The starting design is an 88-residue minibinder set against a PBS lyase HEAT domain protein repeat-containing protein from Methanomicrobia, possibly a single domain of it.

Target: MEMNPDKNQVDEPEIPEVLPDESWPTDRLIEATRDKNMLVRSNAVSILSAREGPEVVEALIQAMKDEDYVVRSNAMVRLSERGTAVLDRVLEALNDPDEEIRAGAAWVLGELKDPRAIEPLQKAMDDENMVVRIQAKASLMAMGVIGQKK

Starting binder: ETIKEKILKKLKKLREKAQELLDELDDLDDDDDDDIEDLLKEFGDIFGVSEDSIPFYAKLYTIKQLKKLLTRKIYSIEALIEDFEDEL

The two are predicted to dock like this:
Amino acid sequence: MEMNPDKNQVDEPEIPEVLPDESWPTDRLIEATRDKNMLVRSNAVSILSAREGPEVVEALIQAMKDEDYVVRSNAMVRLSERGTAVLDRVLEALNDPDEEIRAGAAWVLGELKDPRAIEPLQKAMDDENMVVRIQAKASLMAMGVIGQKK
Amino acid sequence: ETIKEKILKKLKKLREKAQELLDELDDLDDDDDDDIEDLLKEFGDIFGVSEDSIPFYAKLYTIKQLKKLLTRKIYSIEALIEDFEDEL
Repeated sequence: MEMNPDKNQVDEPEIPEVLPDESWPTDRLIEATRDKNMLVRSNAVSILSAREGPEVVEALIQAMKDEDYVVRSNAMVRLSERGTAVLDRVLEALNDPDEEIRAGAAWVLGELKDPRAIEPLQKAMDDENMVVRIQAKASLMAMGVIGQKK
Repeated sequence: ETIKEKILKKLKKLREKAQELLDELDDLDDDDDDDIEDLLKEFGDIFGVSEDSIPFYAKLYTIKQLKKLLTRKIYSIEALIEDFEDEL
């Protein structure tokens, strides 16, 4: 089970036949966050960000583990814009078994800048995953809790 | 030069590049969509996006959101730099 030459090729995103739009019901948008096409997933995340409900927040949390950085960063930005309403769920996500979700949660907490995140972020600096540790540290820097070296 | 020292050099260079982009974004209004795409073509490797994805990435975010992502990338780079310096 060694190298397959085709594994190293970069695939360009396909232009999908249908892109999500604001007329789509919320449950269809949530399903679109799991589409094979990253443009569909990313557009769905953007539209979902204005929708209400705990199922929307959950879909945004799950999008933080997307294979595509554009989808992950879109989800993180959208979650952070919801403010303290998502704080409890994002704190919970800091303990998710998926390290990408933990790393995204740490990022979002640094943007929310709520003092309740300080102790959980300090614990996340001991995470088994290096990216989670770095994001937790960066978030504490962004919150002014720990200083930057020159 | 060790591998850690080479990585540290690259991280410091990336931090400088990210700060340059942040400074450029500070000069733009949200009405400058064409300028955002051009900046991402020049600095897009900071975000880890392919050149073919830049037109789509440029349309996903406002300048304010891009500045947020970039500022946090700078903090992440600084955290990495501190970890590598502590090991040296």

All structures here are computed, and every gain or loss in binding is a prediction that no experiment has checked.

The binder lies across a largely helical target surface. From its third helix, F56 and Y57 rest on the target's L39 and V70, and Y61, in the following loop, hydrogen bonds to target S73. Its fourth helix runs past target V77 and W107 toward I134 and A138. Midway along, binder R72 forms a salt bridge with target E111, and near the end, binder E82 and D83 pair with target K137. Each step modifies the current lead, the best design so far, and is judged against it.

Step 1 is F47W, and the modelled interaction is essentially unchanged. Phenylalanine in the binder's second helix only grazes target Y69, and tryptophan does the same. A larger ring probably adds little unless it has more surface to lie on. The starting design remains the lead.

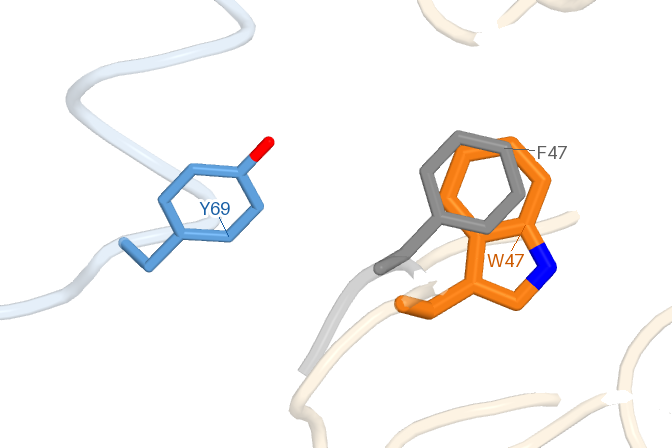
F47W beside target Y69, with the old side chain in gray, the new one in orange and target residues in blue. Only one of the repeated predictions is pictured each time, with dashes for its possible hydrogen bonds; only those that persist from model to model count as bonds in the text.

Step 2 combines D52A/F56V/Q65W/E82W and is predicted to bind more weakly. Binder A52 removes a like-charge approach to target E12, and V56 keeps the contact with target L39 while adding P13. Both tryptophans find packing, but W65 gives up a hydrogen bond to target E81, and W82 a salt bridge to target K137. Trading polar partners for bulk may be the cost, though no single change can be blamed. The set is dropped.

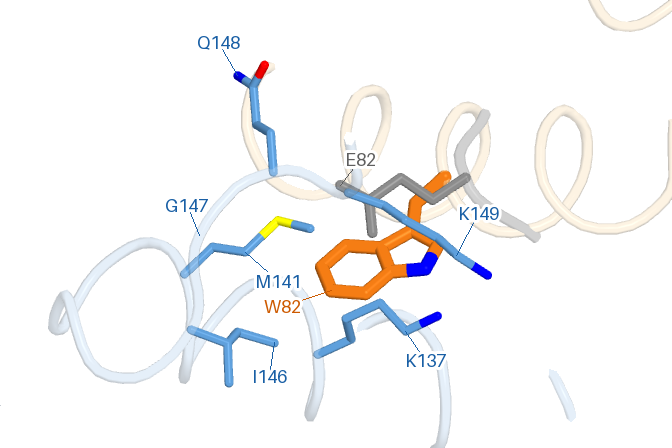
E82W with target K137, M141, I146 and K149.

Step 3, K68W, is predicted to destabilize the complex severely and is discarded. The lysine lies along target W107 and E111 and hydrogen bonds to S80. Tryptophan loses all of these and settles on target V77 and E81, while binder Q65 stops packing on E81. A rigid ring seems a poor substitute for a flexible, positive chain between two target glutamates.

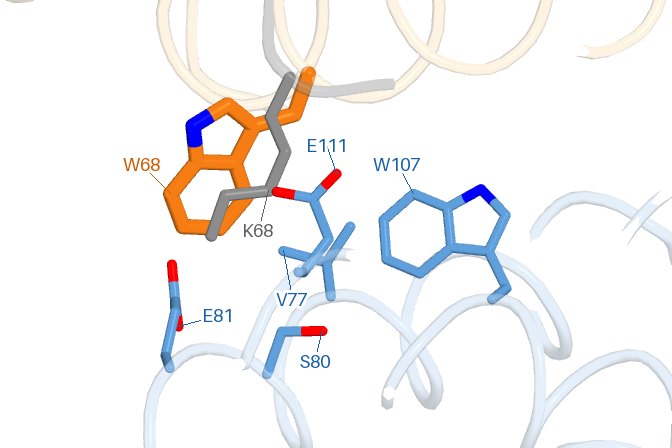
K68W among target V77, S80, E81, W107 and E111.

With A79S in step 4, the design is expected to be a weaker binder. Alanine in the fourth helix sits against target I134 and K137, whereas serine keeps only K137. The likely lesson is that a hydroxyl with no hydrogen-bond partner is unwelcome beside a hydrophobic side chain. Alanine stays.

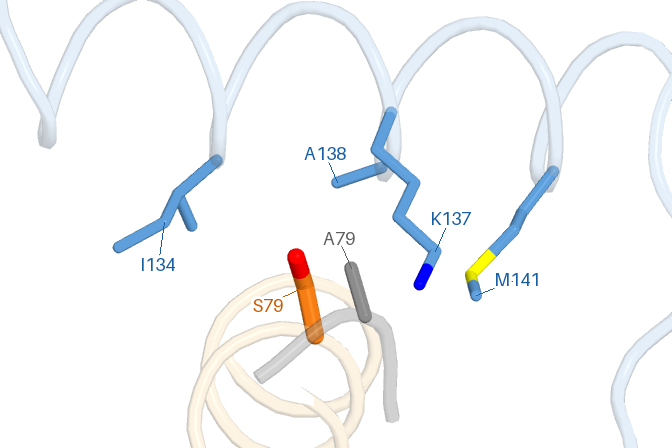
A79S next to target I134, K137, A138 and M141.

In step 5, F56V/Y57I/L69V/R72W makes the modelled interaction much weaker. Binder V56 and I57 still touch target L39 and V70, but the shorter V69 leaves target V77 and W107 for S73. Binder W72 packs broadly and hydrogen bonds to target E111, yet lacks arginine's salt bridge and its hydrogen bonds to S139 and the W107 backbone. Thinner packing and a broken polar network could both contribute, and none of these changes is kept.

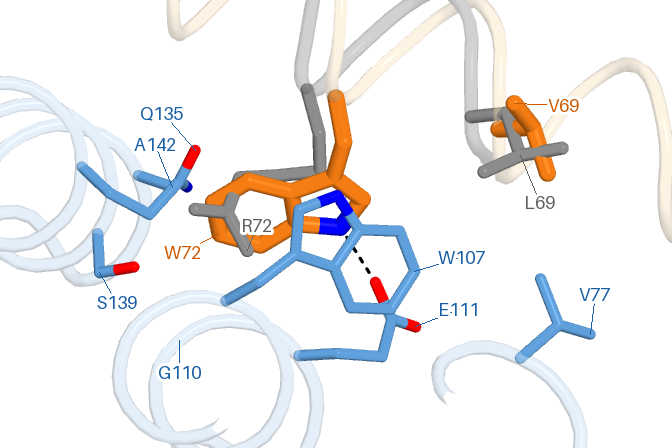
R72W and L69V near target V77, W107, E111 and S139.

Step 6 tries D52E/S76T/E78P/E82Y, which is expected to hurt a great deal. Binder E52 remains near the like charge of target E12. Binder T76 exchanges a hydrogen bond to target Q135 for packing on I134, and Y82 loses the K137 salt bridge. Binder P78 gains contact with target M141 and Q148, but proline lacks the backbone NH that a helix needs and may distort the fourth helix. Consistent with that, binder Y75 loses target A138 and M141. The lead stands.

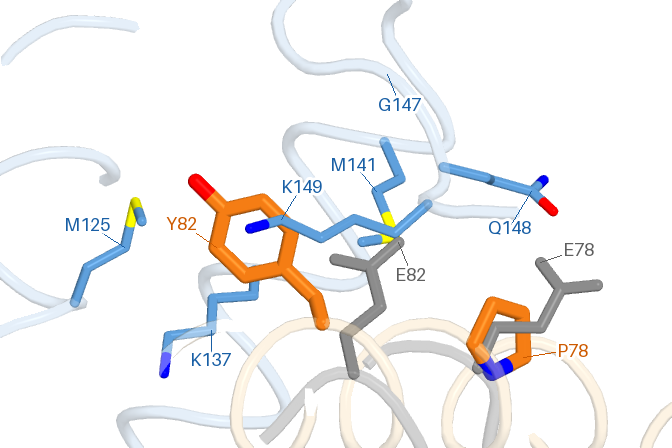
E82Y and E78P with target K137, M141, Q148 and K149.

For step 7, R72Y/S76T/L80I/E82N, the prediction is far weaker binding. Binder Y72 still meets target W107 and bonds to the Q135 backbone, but abandons E111 and S139. Binder T76 barely reaches the target, I80 keeps target I134, and N82 holds target K137 by a hydrogen bond in place of a salt bridge. The disrupted network at binder position 72 is a plausible cause, though it is not tested alone. This set is also rejected.

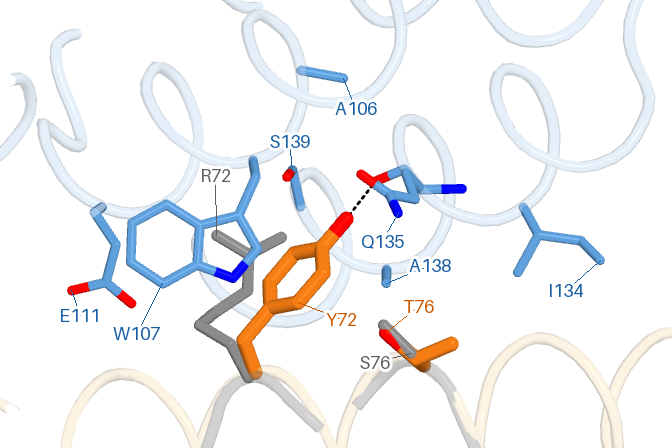
R72Y and S76T near target W107, E111, Q135 and S139.

Step 8, K68Y, is expected to give a much weaker binder. Tyrosine keeps the packing on target W107 and E111 and even hydrogen bonds to E111. Farther away, however, binder F56 leaves target L39, and binder Y61 loses its bond to target S73. Fitting a ring here apparently shifts the binder, so a reasonable local fit can come at a distant price. Lysine is retained.

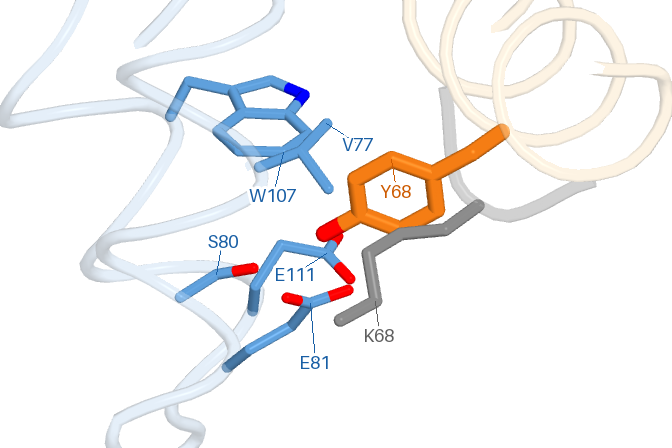
K68Y among target V77, S80, E81, W107 and E111.

Step 9 introduces F47L/R72W/Y75W/E78D and is predicted to destabilize the complex sharply. Binder L47 and D78 are as marginal as the residues they replace. Binder W72 packs on target W107 and Q135 with none of arginine's polar bonds. Binder W75 touches only target A142, where tyrosine also covered A138, M141 and Q148. The two larger rings seem to fit poorly, though their effects cannot be separated, and the lead is unchanged.

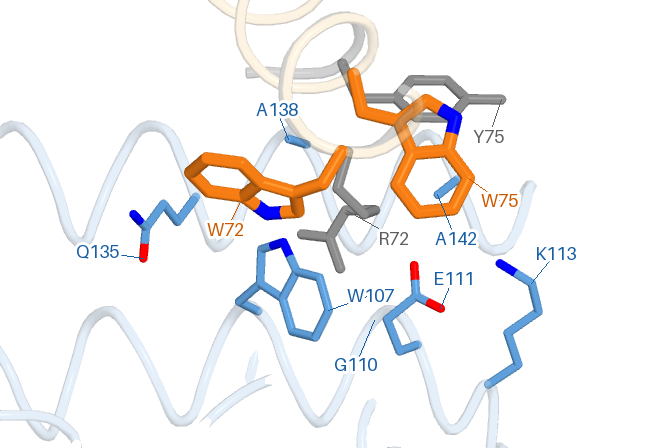
R72W and Y75W with target W107, E111, Q135, A138 and A142.

F56R, in step 10, is predicted to bind more tightly. Arginine keeps the contact with target L39 and adds P13. Binder L60 gains packing on target N43, and binder Y61 shifts from target N74 toward V70. The long chain can evidently take over the ring's packing. Its charge may also suit the acidic stretch around target P13, although no salt bridge appears. This design becomes the current lead.

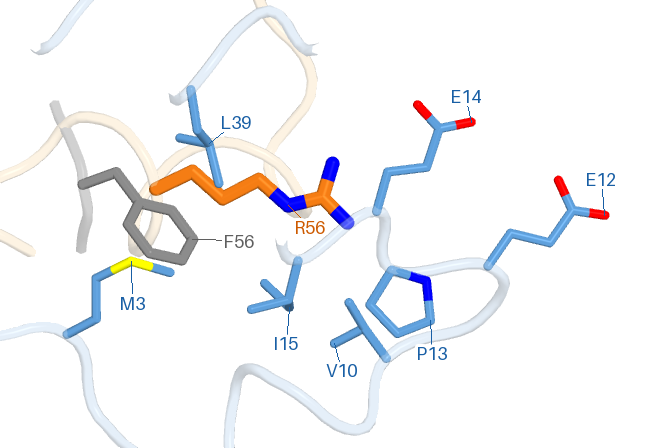
F56R near target E12, P13, E14 and L39.

In step 11, R56K/Y61L/Y75H/E85Q, the modelled interaction gets far weaker. Binder K56 trades target P13 for M38, and position 85 makes no lasting contact before or after. Binder L61 cannot make tyrosine's hydrogen bonds to target S73 and the V70 backbone, while the smaller H75 loses target M141 and Q148. The two tyrosines are reasonable suspects, without proof for either. The F56R design continues.

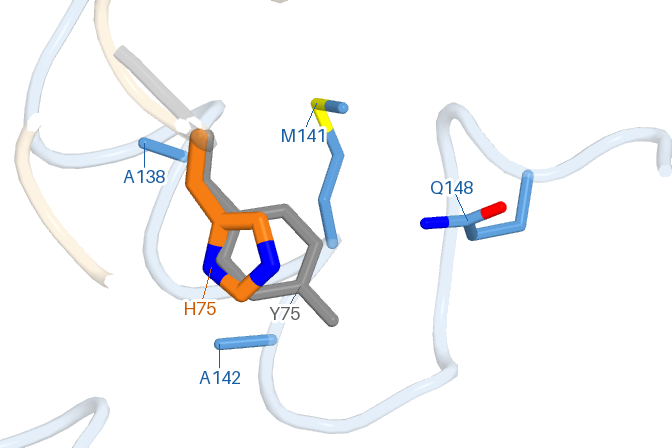
Y75H against target A138, M141, A142 and Q148.

Step 12 makes S53Y/L60F/Q65R/R72Q and is predicted to stabilize the complex. Binder Y53 has no persistent target contact. F60 extends leucine's packing on target S42 and N43 to L39 and V70, and R65 turns a hydrogen bond with target E81 into a salt bridge. Binder Q72 loses the E111 salt bridge but hydrogen bonds to target E111, Q135, S139 and the W107 backbone, suggesting that this site can do without a charge if its polar groups are satisfied. Binder K59 gains a bond to target N43, while K68 and S76 lose theirs to target S80 and Q135. The credit belongs to the group, and all four changes enter the current lead.

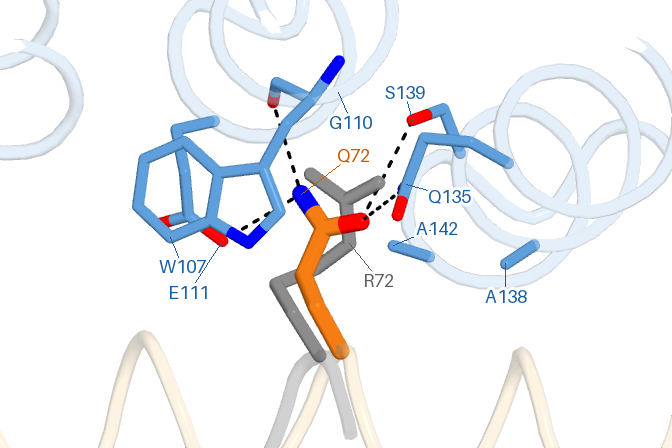
R72Q with target W107, E111, Q135 and S139.

Step 13, T71R, is expected neither to help nor to hurt appreciably. Although this position lies on the binder's fourth helix, neither side chain engages the target steadily, so the added charge has no partner there. Threonine stays.

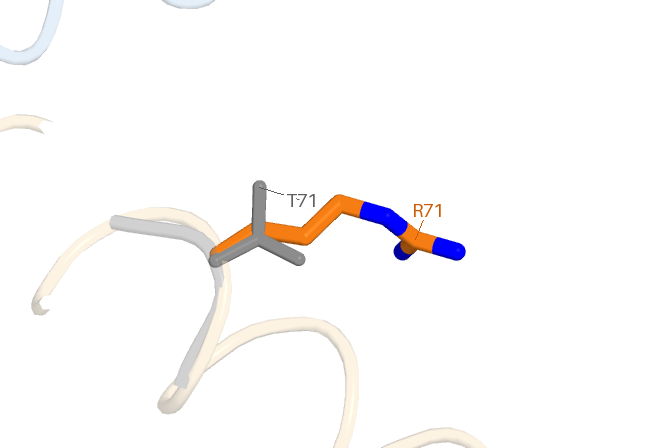
T71R, with no target residue close enough to be drawn.

R65K in step 14 is predicted to weaken binding. Lysine keeps the charge and the packing on target V77, but loses the salt bridge to E81 and the packing on R78, whose like charge is still nearby. Arginine's reach and broad guanidinium group probably matter beyond its charge, and it is kept.

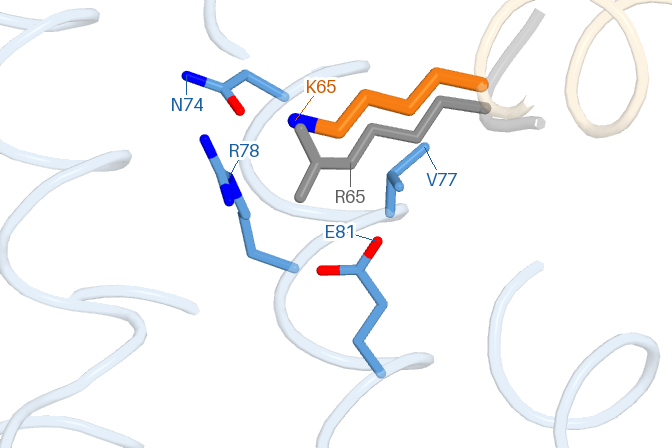
R65K beside target V77, R78 and E81.

After E82N in step 15, predicted binding is about the same. Asparagine loses the salt bridge to target K137 but still packs on K149. That bridge seems dispensable, perhaps because binder D83 also pairs with K137. This suggests that the large loss in step 7 came mainly from the other changes. The lead keeps glutamate.

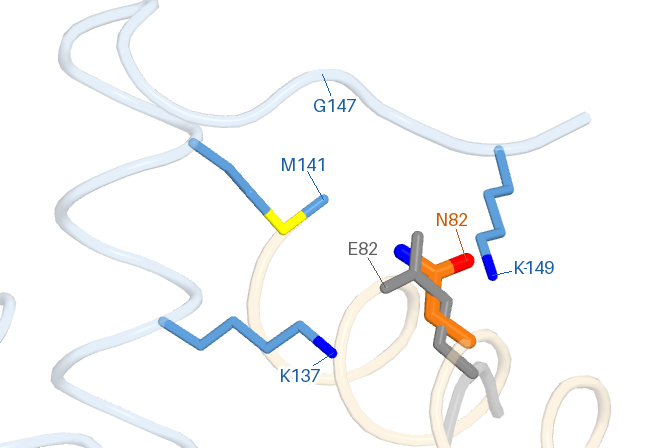
E82N with target K137, M141 and K149.

Step 16 is K68R, which leaves the modelled interaction much as it was. Arginine gains salt bridges to target E81 and E111 and a hydrogen bond to S80, but no longer packs on W107. These effects may cancel, and extra salt bridges need not mean a better design. Unlike the aromatic rings, another long, positive chain is tolerated here, though it is not adopted.

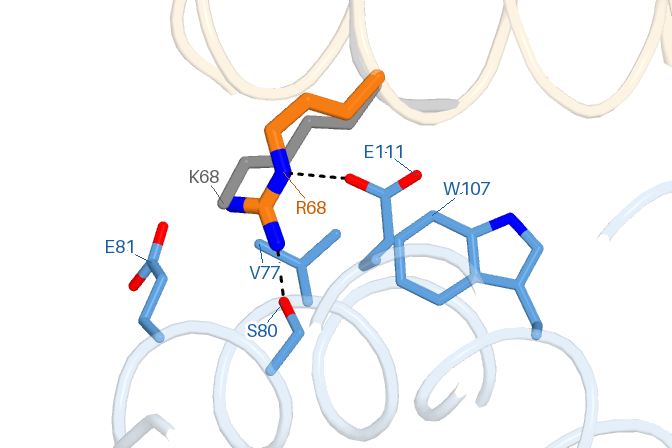
K68R among target V77, S80, E81, W107 and E111.

Step 17, R65E, is expected to produce a weaker binder. Glutamate forms a salt bridge with target R78, but now faces the like charge of E81 and stops packing on R78. Together with the lysine result, this suggests the site rewards a side chain that both lies along target R78 and reaches E81. Arginine remains.

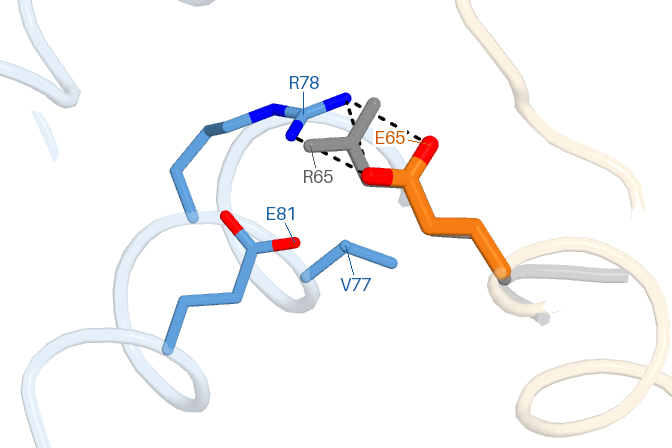
R65E beside target V77, R78 and E81.

The best design overall comes from step 12 and carries S53Y/F56R/L60F/Q65R/R72Q. It is predicted to bind far more tightly than the start, with a confidently modelled interface.

Final binder: ETIKEKILKKLKKLREKAQELLDELDDLDDDDDDDIEDLLKEFGDIFGVSEDYIPRYAKFYTIKRLKKLLTQKIYSIEALIEDFEDEL

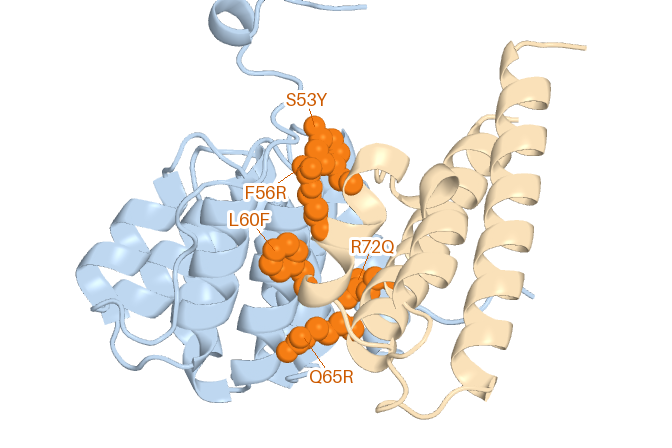
The final complex, with the target in pale blue, the binder in pale orange and side chains that differ from the start as orange spheres.

For this target, the predictions favor an interface carried by the binder's third and fourth helices and the loop between them. Single changes give the clearest guidance. They favor arginine at binder position 56 against target L39, arginine at 65 reaching target E81, lysine or arginine at 68 beside target E111, and a small, nonpolar alanine at 79 against target I134.

Combined changes add more tentative preferences. These are phenylalanine at 60 over target L39 and V70, tyrosine at 61 bonding to target S73, leucine at 69 on target V77 and W107, and tyrosine at 75 across target A138, M141 and A142. Position 72 appears to want a flexible hydrogen-bonding chain, such as glutamine, among target W107, E111 and S139. Binder positions 47, 71 and 82 tolerate the single changes tried.

The predictions argue against aromatic rings at 68, lysine or glutamate at 65, and serine at 79. With less certainty, they also disfavor rings at 72 and proline within the fourth helix.